# Nanobody mutations at the interface with a phage XkdN-like protein

The target is a phage XkdN-like protein from Oscillospiraceae.

Target sequence: MNLTEMLLASDISEFSMPERELEIKRLSNLYRHPFVITFRAIRPDEEEEIQRDCMTITKDGVDLDSSRMKYSTAAKCILSPDIRNKELQKKFNAENHMELLKKMFLIGEVSAVYDQIQELSGYGKDKVEEIKNL

Starting nanobody, numbered sequentially rather than by an antibody scheme: EVQLVESGGGVVQPGGSLRLSCVASRIIIIRHPMAWYRQTPGNQRDWLATILRSGSAIYADSVKGRFTVSRDNAKNTVYLQMNSLRPEDTALYYCRDLFEDYWGQGTLVTVSS

In silico complex, binder last:
């Protein structure tokens, strides 16, 4: 059976986006319980949309809001806790999920989640390894 | 720390072509949108082209159709192919990492007969 036949025979529900967990030690210490977030890889169309939304193009140049890009990517990919939960937003006095994310996590914690999302999404060093003498 | 090194500049006659390279270290170039800029004496830096992580490119009107940005992920390098060069293309050309907001030192292109 070739790879195409193998893929056609597979259950597509098993071909889901990769997921990973990361412990936020500051919050684990605060609650005296493991605070472990769960997130998934970003889809290509999601990443392109976020990049466009964070990019400003003028006659004088191009700027990328990298902080907004990190937060938007994390917000898109975090599966747990559910930052879109309205009761949770109200508890933290947040008007939306982005404000909640900013209130719950330190910049360095979001940056670490972003880096993990990038690696999980195939942007790791191992994906850039050279292929010599095929 | 991010390091960007441009090369490939030089002196070329009008109508000629040059290919600039930007080799990156301390980053994986496919993770970051990258851009090319140039600066003429006495002026601010002008944006020329951006290559997105997807490989899609956006160009300034002044260079659209003449310049092409590309990248080689295996070599961690971004390129700027410049065709049909004109005297007004004479400038110091910079590579920029849009995500880390880091600039290279630049490579000089002189278009002169």
């Amino acid at each position: 059976m070739n790879l195409t036949e193998m893929l056609l025979a597979s259950d597509i529900s098993e071909f889901s986006m990769p997921e990973r967990e990361l412990e936020i030690k500051r919050l684990s210490n605060l609650y005296r319980h493991p605070f472990v977030i769960t997130f998934r890889a970003i889809r290509p169309d999601e990443e392109e949309e976020i990049q466009r939304d964070c990019m400003t193009i003028t006659k004088d140049g191009v700027d990328l809001d990298s902080s907004r890009m990190k937060y938007s990517t994390a917000a898109k990919c975090i599966l747990s806790p559910d930052i879109r939960n309205k009761e949770l937003q109200k508890k933290f006095n947040a008007e939306n999920h982005m404000e909640l994310l900013k209130k719950m996590f330190l910049i360095g914690e979001v940056s670490a989640v972003y880096d993990q999302i990038q690696e999980l999404s195939g942007y790791g060093k191992d994906k850039v390894e050279e292929i010599k003498n095929l | 720390e991010v390091q960007l090194v441009e090369s490939g500049g030089g002196v070329v006659q009008p109508g000629g072509s040059l290919r600039l390279s930007c080799v990156a270290s301390r980053i994986i170039i496919i993770r970051h949108p990258m851009a090319w800029y140039r600066q003429t004496p006495g002026n601010q830096r002008d944006w020329l082209a951006t290559i997105l992580r997807s490989g899609s490119a956006i160009y300034a009107d002044s260079v659209k159709g003449r310049f092409t940005v590309s990248r080689d992920n295996a070599k961690n390098t971004v390129y700027l192919q410049m065709n049909s060069l004109r005297p007004e293309d004479t400038a110091l050309y910079y590579c920029r990492d849009l995500f880390e907001d880091y600039w290279g030192q630049g490579t000089l292109v002189t278009v002169s007969s």

All structures and effects on binding are computational predictions, not measurements.

## Contacts across the three CDRs

Step 1 introduces L98Y in CDR3, where the binder's Leu98 rests against target Val62. Following this mutation, the complex is predicted to be far less stable than with the starting design. No reliable binding geometry emerges, possibly because the space beside this target strand cannot take an aromatic ring.

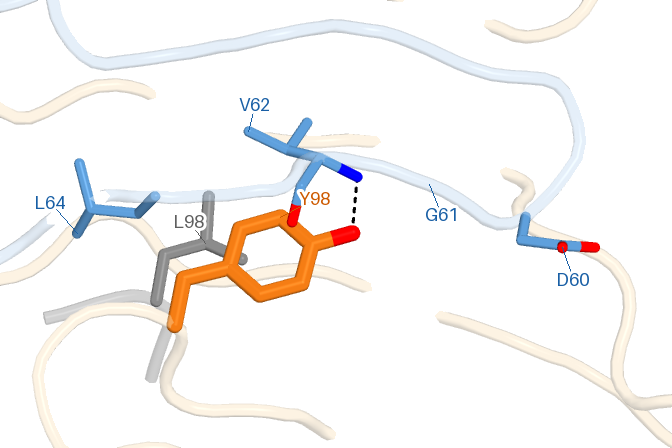
L98Y near target Asp60, Gly61, Val62 and Leu64, with the old side chain gray, the new one orange and target residues blue. Dashes in these pictures mark polar contacts in a single prediction; the discussion ignores those that don't recur across predictions.

Step 2 is R31Y/L52I/R53Y/R96W. Binder Arg31 touches target Gln118 and Tyr123, and Leu52 touches target Met55, while Arg53 and Arg96 form salt bridges with target Glu47 and Asp63, respectively. For this variant, predicted affinity declines sharply, and its placement is uncertain. Trading charged partners for bulky rings may be responsible, but the individual effects cannot be separated.

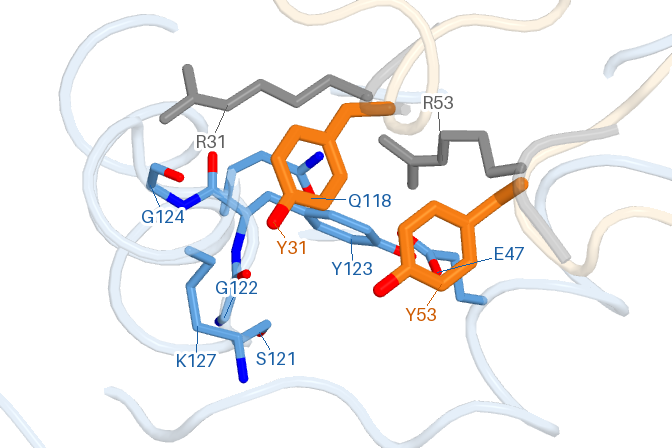
R31Y and R53Y laid onto the earlier design's pose, near target Glu47, Gln118 and Tyr123.

Step 3 tests S54N at a CDR2 serine that has no persistent contact with the target. The mutation helps predicted binding and is carried forward. Asn54 makes no lasting contact either, although the binder's framework Trp47 now reaches target Lys59. The effect may be indirect, since contacts at position 54 do not explain it.

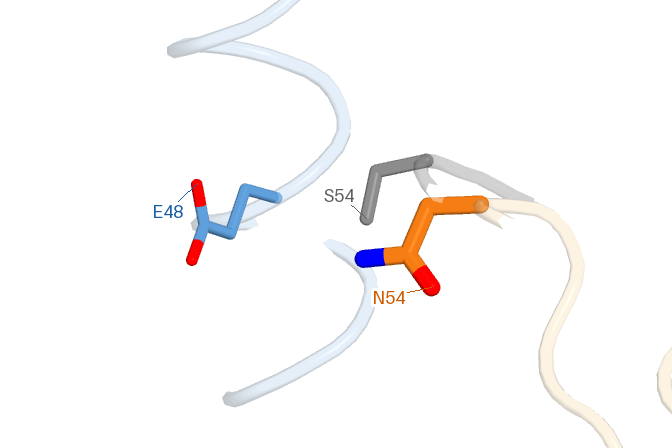
S54N with target Glu48.

Step 4 applies I28V/R31M/P33R/F99L. In CDR1, Ile28 meets target Gly124, Arg31 meets Gln118 and Tyr123, and Pro33 meets Leu64; in CDR3, Phe99 lies against target Leu64, Ser66, Met69, Lys70 and Tyr114. Under these mutations, computed affinity goes down steeply, with no dependable model of the complex. A charged Arg33 beside the nonpolar target Leu64 is one possible cause among several.

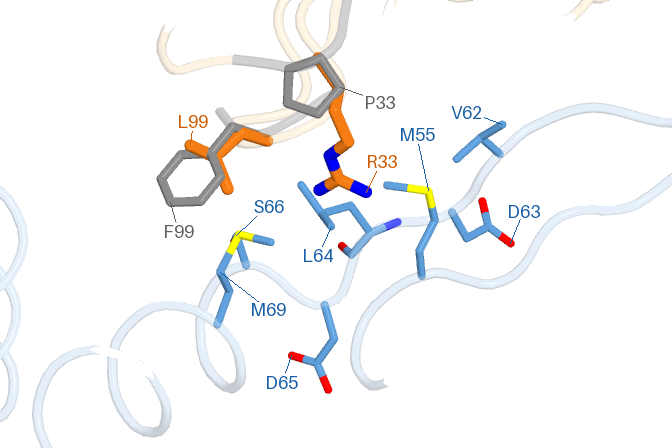
F99L and P33R laid onto the earlier design's pose, near target Met55, Leu64, Ser66 and Met69.

Step 5, I30A/R53F/I58R/F99Y, alters binder Ile30 on target Tyr123, Arg53 on Glu47, Ile58 on Ile57, and Phe99 in the site around Met69. Compared with the best design so far, it produces much looser predicted binding. The variant cannot be positioned with confidence, so the harm is not traceable to any one mutation.

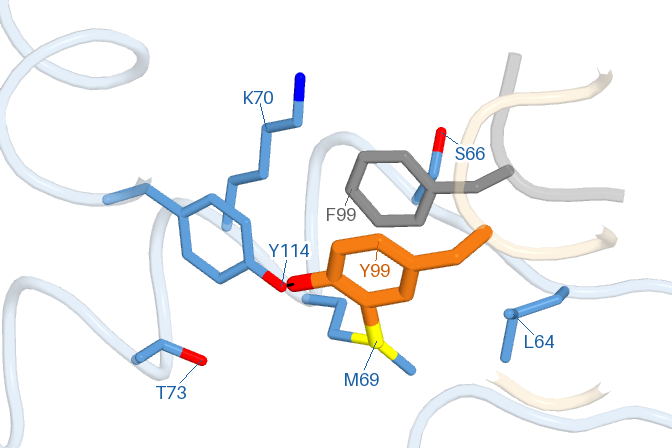
F99Y among target Leu64, Ser66, Met69, Lys70, Thr73 and Tyr114.

## The CDR2 face

Step 6 makes R53P alone, removing the binder arginine that pairs with target Glu47 and hydrogen-bonds to Gln118. When it is applied, contact with the target is expected to weaken. Pro53 touches target Gln51 and the nanobody shifts, with its Arg31 giving up a hydrogen bond to the target Tyr123 backbone and pairing with Glu47. Proline's short, rigid ring may distort the loop or leave this site poorly filled.

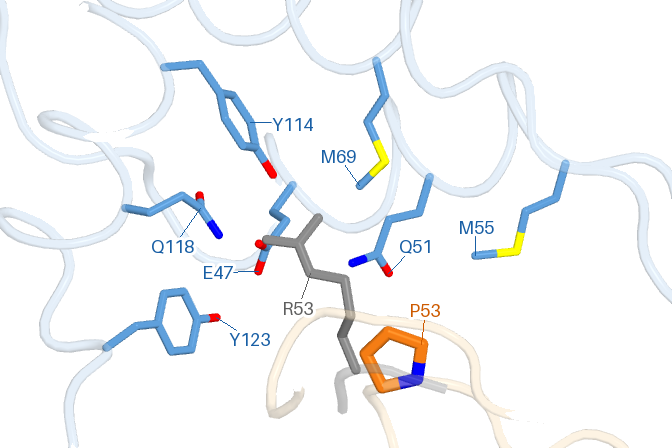
R53P among target Glu47, Gln51, Tyr114, Gln118 and Tyr123.

Step 7 is I58Y, at the binder isoleucine that lies against target Ile57. Following the mutation, the modelled complex is less stable and its geometry is uncertain. This strand contact may suit a compact aliphatic side chain better than a long aromatic one.

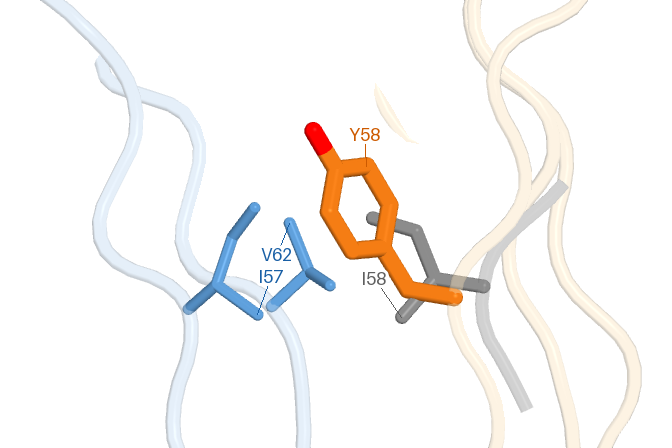
I58Y beside target Ile57 and Val62.

## CDR1 and CDR3 along the target's helices and loops

Step 8 introduces P33Y in CDR1, where Pro33 touches only target Leu64. For this variant, predicted affinity improves greatly, and it becomes the best design so far. Tyr33 spreads across target Gln51, Met55, Leu64 and Met69 and hydrogen-bonds to Gln51. Elsewhere, binder Glu100 gains a salt bridge with target Lys70, while Arg53 loses its packing against Glu47. The ring probably covers a largely nonpolar patch that proline is too small to fill.

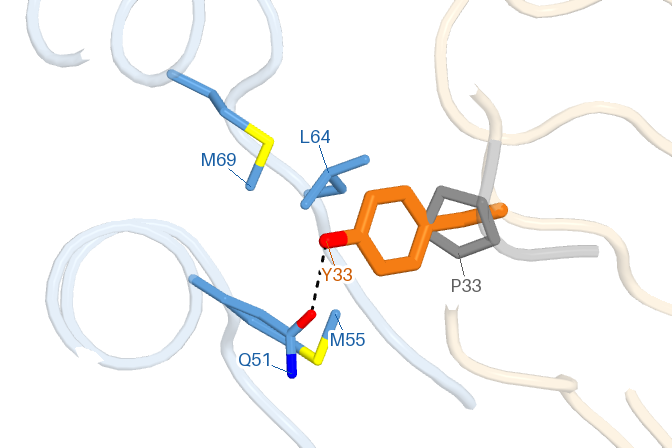
P33Y among target Gln51, Met55, Leu64 and Met69.

Step 9 combines I28D/I30G/F99L/E100D. Binder Ile28 and Ile30 lie on target Gly124 and Tyr123, Phe99 occupies the site around Met69, and Glu100 pairs with Lys70. Together the mutations help predicted binding, and all are retained.

Asp28 adds a hydrogen bond to the target Lys125 backbone, while Gly30 only grazes the same loop. Leu99 keeps a backbone hydrogen bond to target Ser66 and contact with Lys70 and Tyr114, and Asp100 preserves the salt bridge. Binder Arg31 loses its hydrogen bond to target Tyr123 but pairs with Asp115, and Arg53 engages Gln118. The new polar contacts may outweigh the lost packing, though no single mutation can be credited.

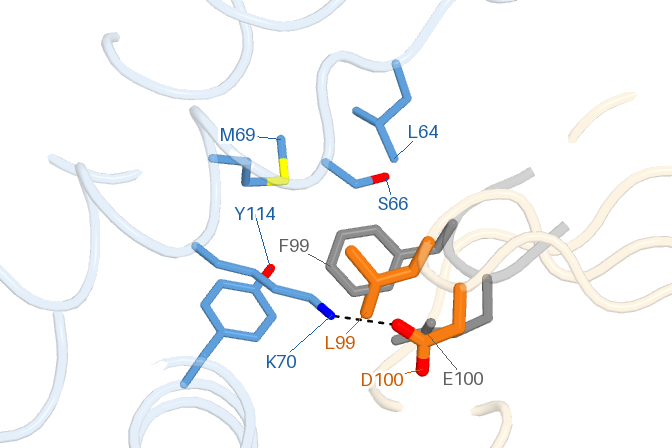
F99L and E100D near target Leu64, Ser66, Met69, Lys70 and Tyr114.

Step 10 tests L99M, replacing the binder leucine that rests on target Lys70 and Tyr114. Under this mutation, computed affinity goes down. Met99 reaches target Leu64 and Met69 but leaves Lys70. The salt bridge from binder Arg31 to target Asp115 disappears, as does a backbone hydrogen bond from Leu98 to target Ser66. The longer side chain may buy its extra packing by unsettling other contacts.

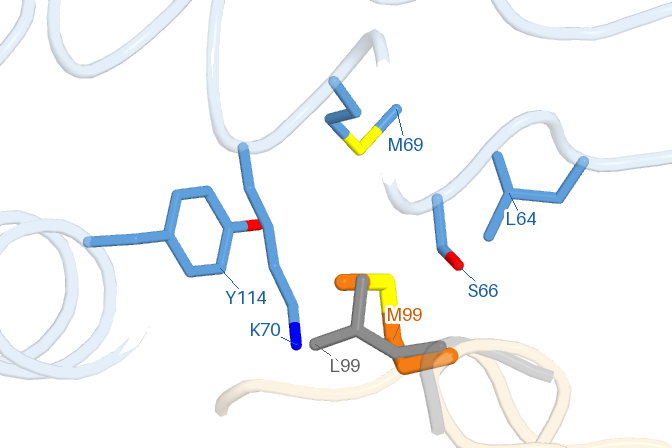
L99M among target Leu64, Ser66, Met69, Lys70 and Tyr114.

## Polar contacts around the target's Glu47 and Asp115

Step 11 is R53L. Binder Arg53 now pairs with target Glu47, hydrogen-bonds to Tyr114 and Gln118, and lies against Tyr123. Compared with the best design so far, the mutation produces roughly equivalent predicted binding and is not adopted. Leu53 keeps only the Tyr123 contact. The salt bridge thus appears dispensable in this background, and the earlier loss with proline may owe more to shape than to charge.

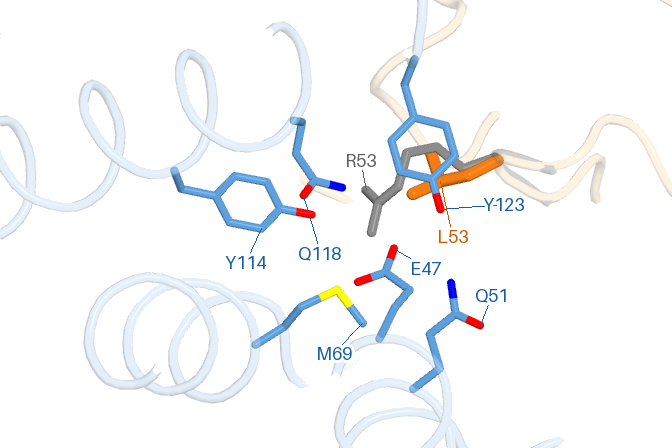
R53L among target Glu47, Tyr114, Gln118 and Tyr123.

Step 12 applies D28N/R31K/I58V/D100E, conservative changes to binder residues that engage target Gly124 and Lys125, Asp115, Ile57 and Lys70, respectively. With these in place, contact with the target is expected to weaken. Lys31, Val58 and Glu100 keep their partners, but Asn28 loses the backbone hydrogen bond and hardly reaches the target loop. Binder Arg53 no longer packs against target Gln118, and Leu98 loses its bond to Ser66. These losses suggest that even similar side chains can disturb the fit.

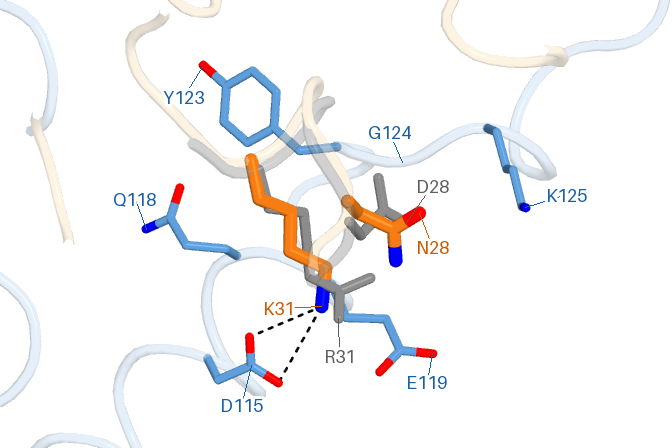
R31K and D28N near target Asp115, Gln118, Glu119, Tyr123, Gly124 and Lys125.

Step 13, D28S/R53E/I58V/L98M, changes binder Asp28 at the target's Lys125 backbone, Arg53 at Glu47, Ile58 at Ile57 and Leu98 at Val62. Following these mutations, the complex is predicted to be far less stable. Glu53 hydrogen-bonds to target Gln51 but sits close to the like-charged Glu47. Ser28 and Met98 lack their predecessors' hydrogen bonds, and binder Arg31 loses target Asp115. Charge repulsion is a plausible contributor, although it is not tested alone.

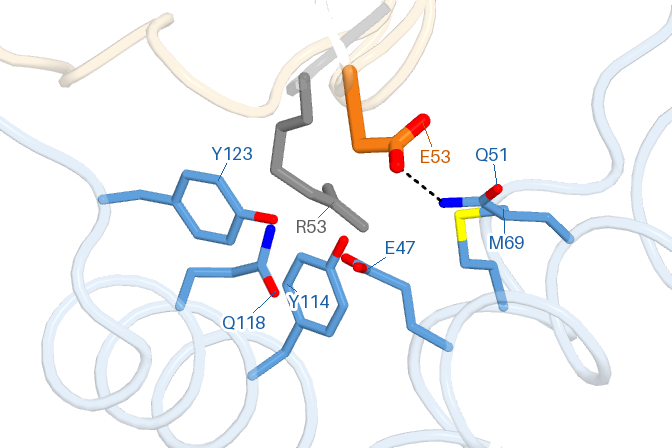
R53E among target Glu47, Gln51, Tyr114, Gln118 and Tyr123.

## The patch around the target's Met55, Leu64 and Met69

Step 14 makes Y33F, removing the hydroxyl through which binder Tyr33 bonds to target Gln51. For this variant, predicted affinity holds about steady, and tyrosine is kept. Phe33 still covers target Met55, Leu64 and Met69, which suggests that the ring supplies most of the benefit at this position.

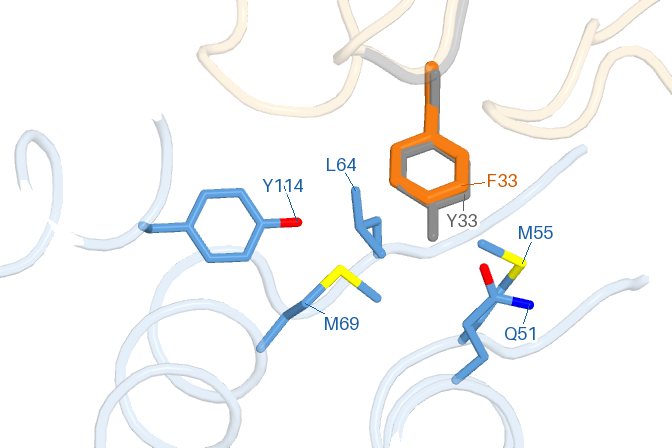
Y33F among target Gln51, Met55, Leu64, Met69 and Tyr114.

Step 15 is Y33F/L52M/L98Y/L99W. Binder Tyr33 and Leu52 both touch target Met55, Leu98 touches Val62, and Leu99 touches Lys70 and Tyr114. The combination hurts predicted binding severely and yields no trustworthy geometry. Y33F is tolerated alone, whereas L98Y is damaging alone in the starting design, so crowding in CDR3 is a reasonable suspect.

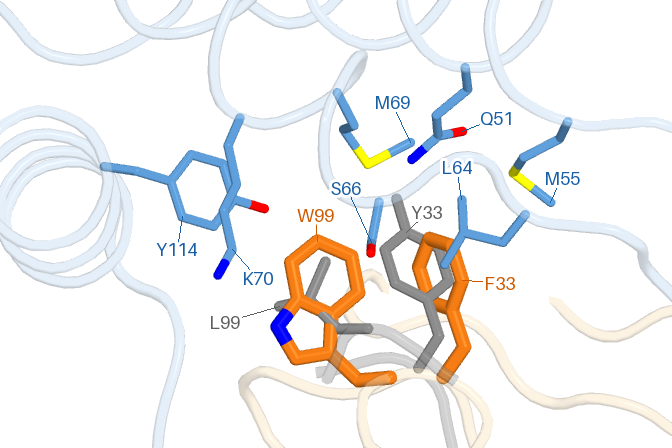
L99W and Y33F near target Met55, Leu64, Ser66, Met69, Lys70 and Tyr114.

## The interface as a whole

The best design overall comes from step 9 and carries I28D/I30G/P33Y/S54N/F99L/E100D. Its interface is modelled with confidence, and it is predicted to bind far better than the starting nanobody.

Final sequence: EVQLVESGGGVVQPGGSLRLSCVASRIDIGRHYMAWYRQTPGNQRDWLATILRNGSAIYADSVKGRFTVSRDNAKNTVYLQMNSLRPEDTALYYCRDLLDDYWGQGTLVTVSS

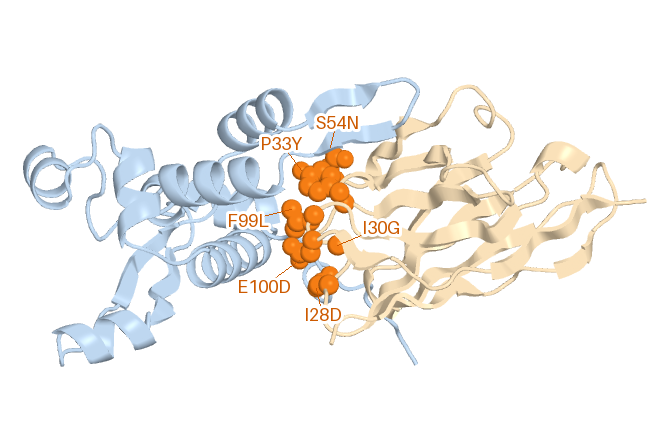
The final complex, with the target pale blue, the binder pale orange and side chains that differ from the start as orange spheres.

The predictions most clearly favor an aromatic ring, tyrosine or phenylalanine, at binder position 33, covering target Met55, Leu64 and Met69. Around it they favor aliphatic residues of moderate size: Leu52 on target Met55, Ile58 on Ile57, Leu98 on Val62, and Leu99 on Lys70 and Tyr114, with the CDR3 backbone bonded to target Ser66.

The favored polar arrangement places binder Asp28 at the target Lys125 backbone, Arg31 at Asp115 and an acidic residue at position 100 opposite Lys70, though none is tested in isolation. Position 53 accepts arginine or leucine against target Tyr123, and Asn54 is preferred to serine without a clear structural reason. The predictions argue against tyrosine at binder positions 58 and 98, proline at 53, methionine at 99 and, more tentatively, a negative charge facing target Glu47.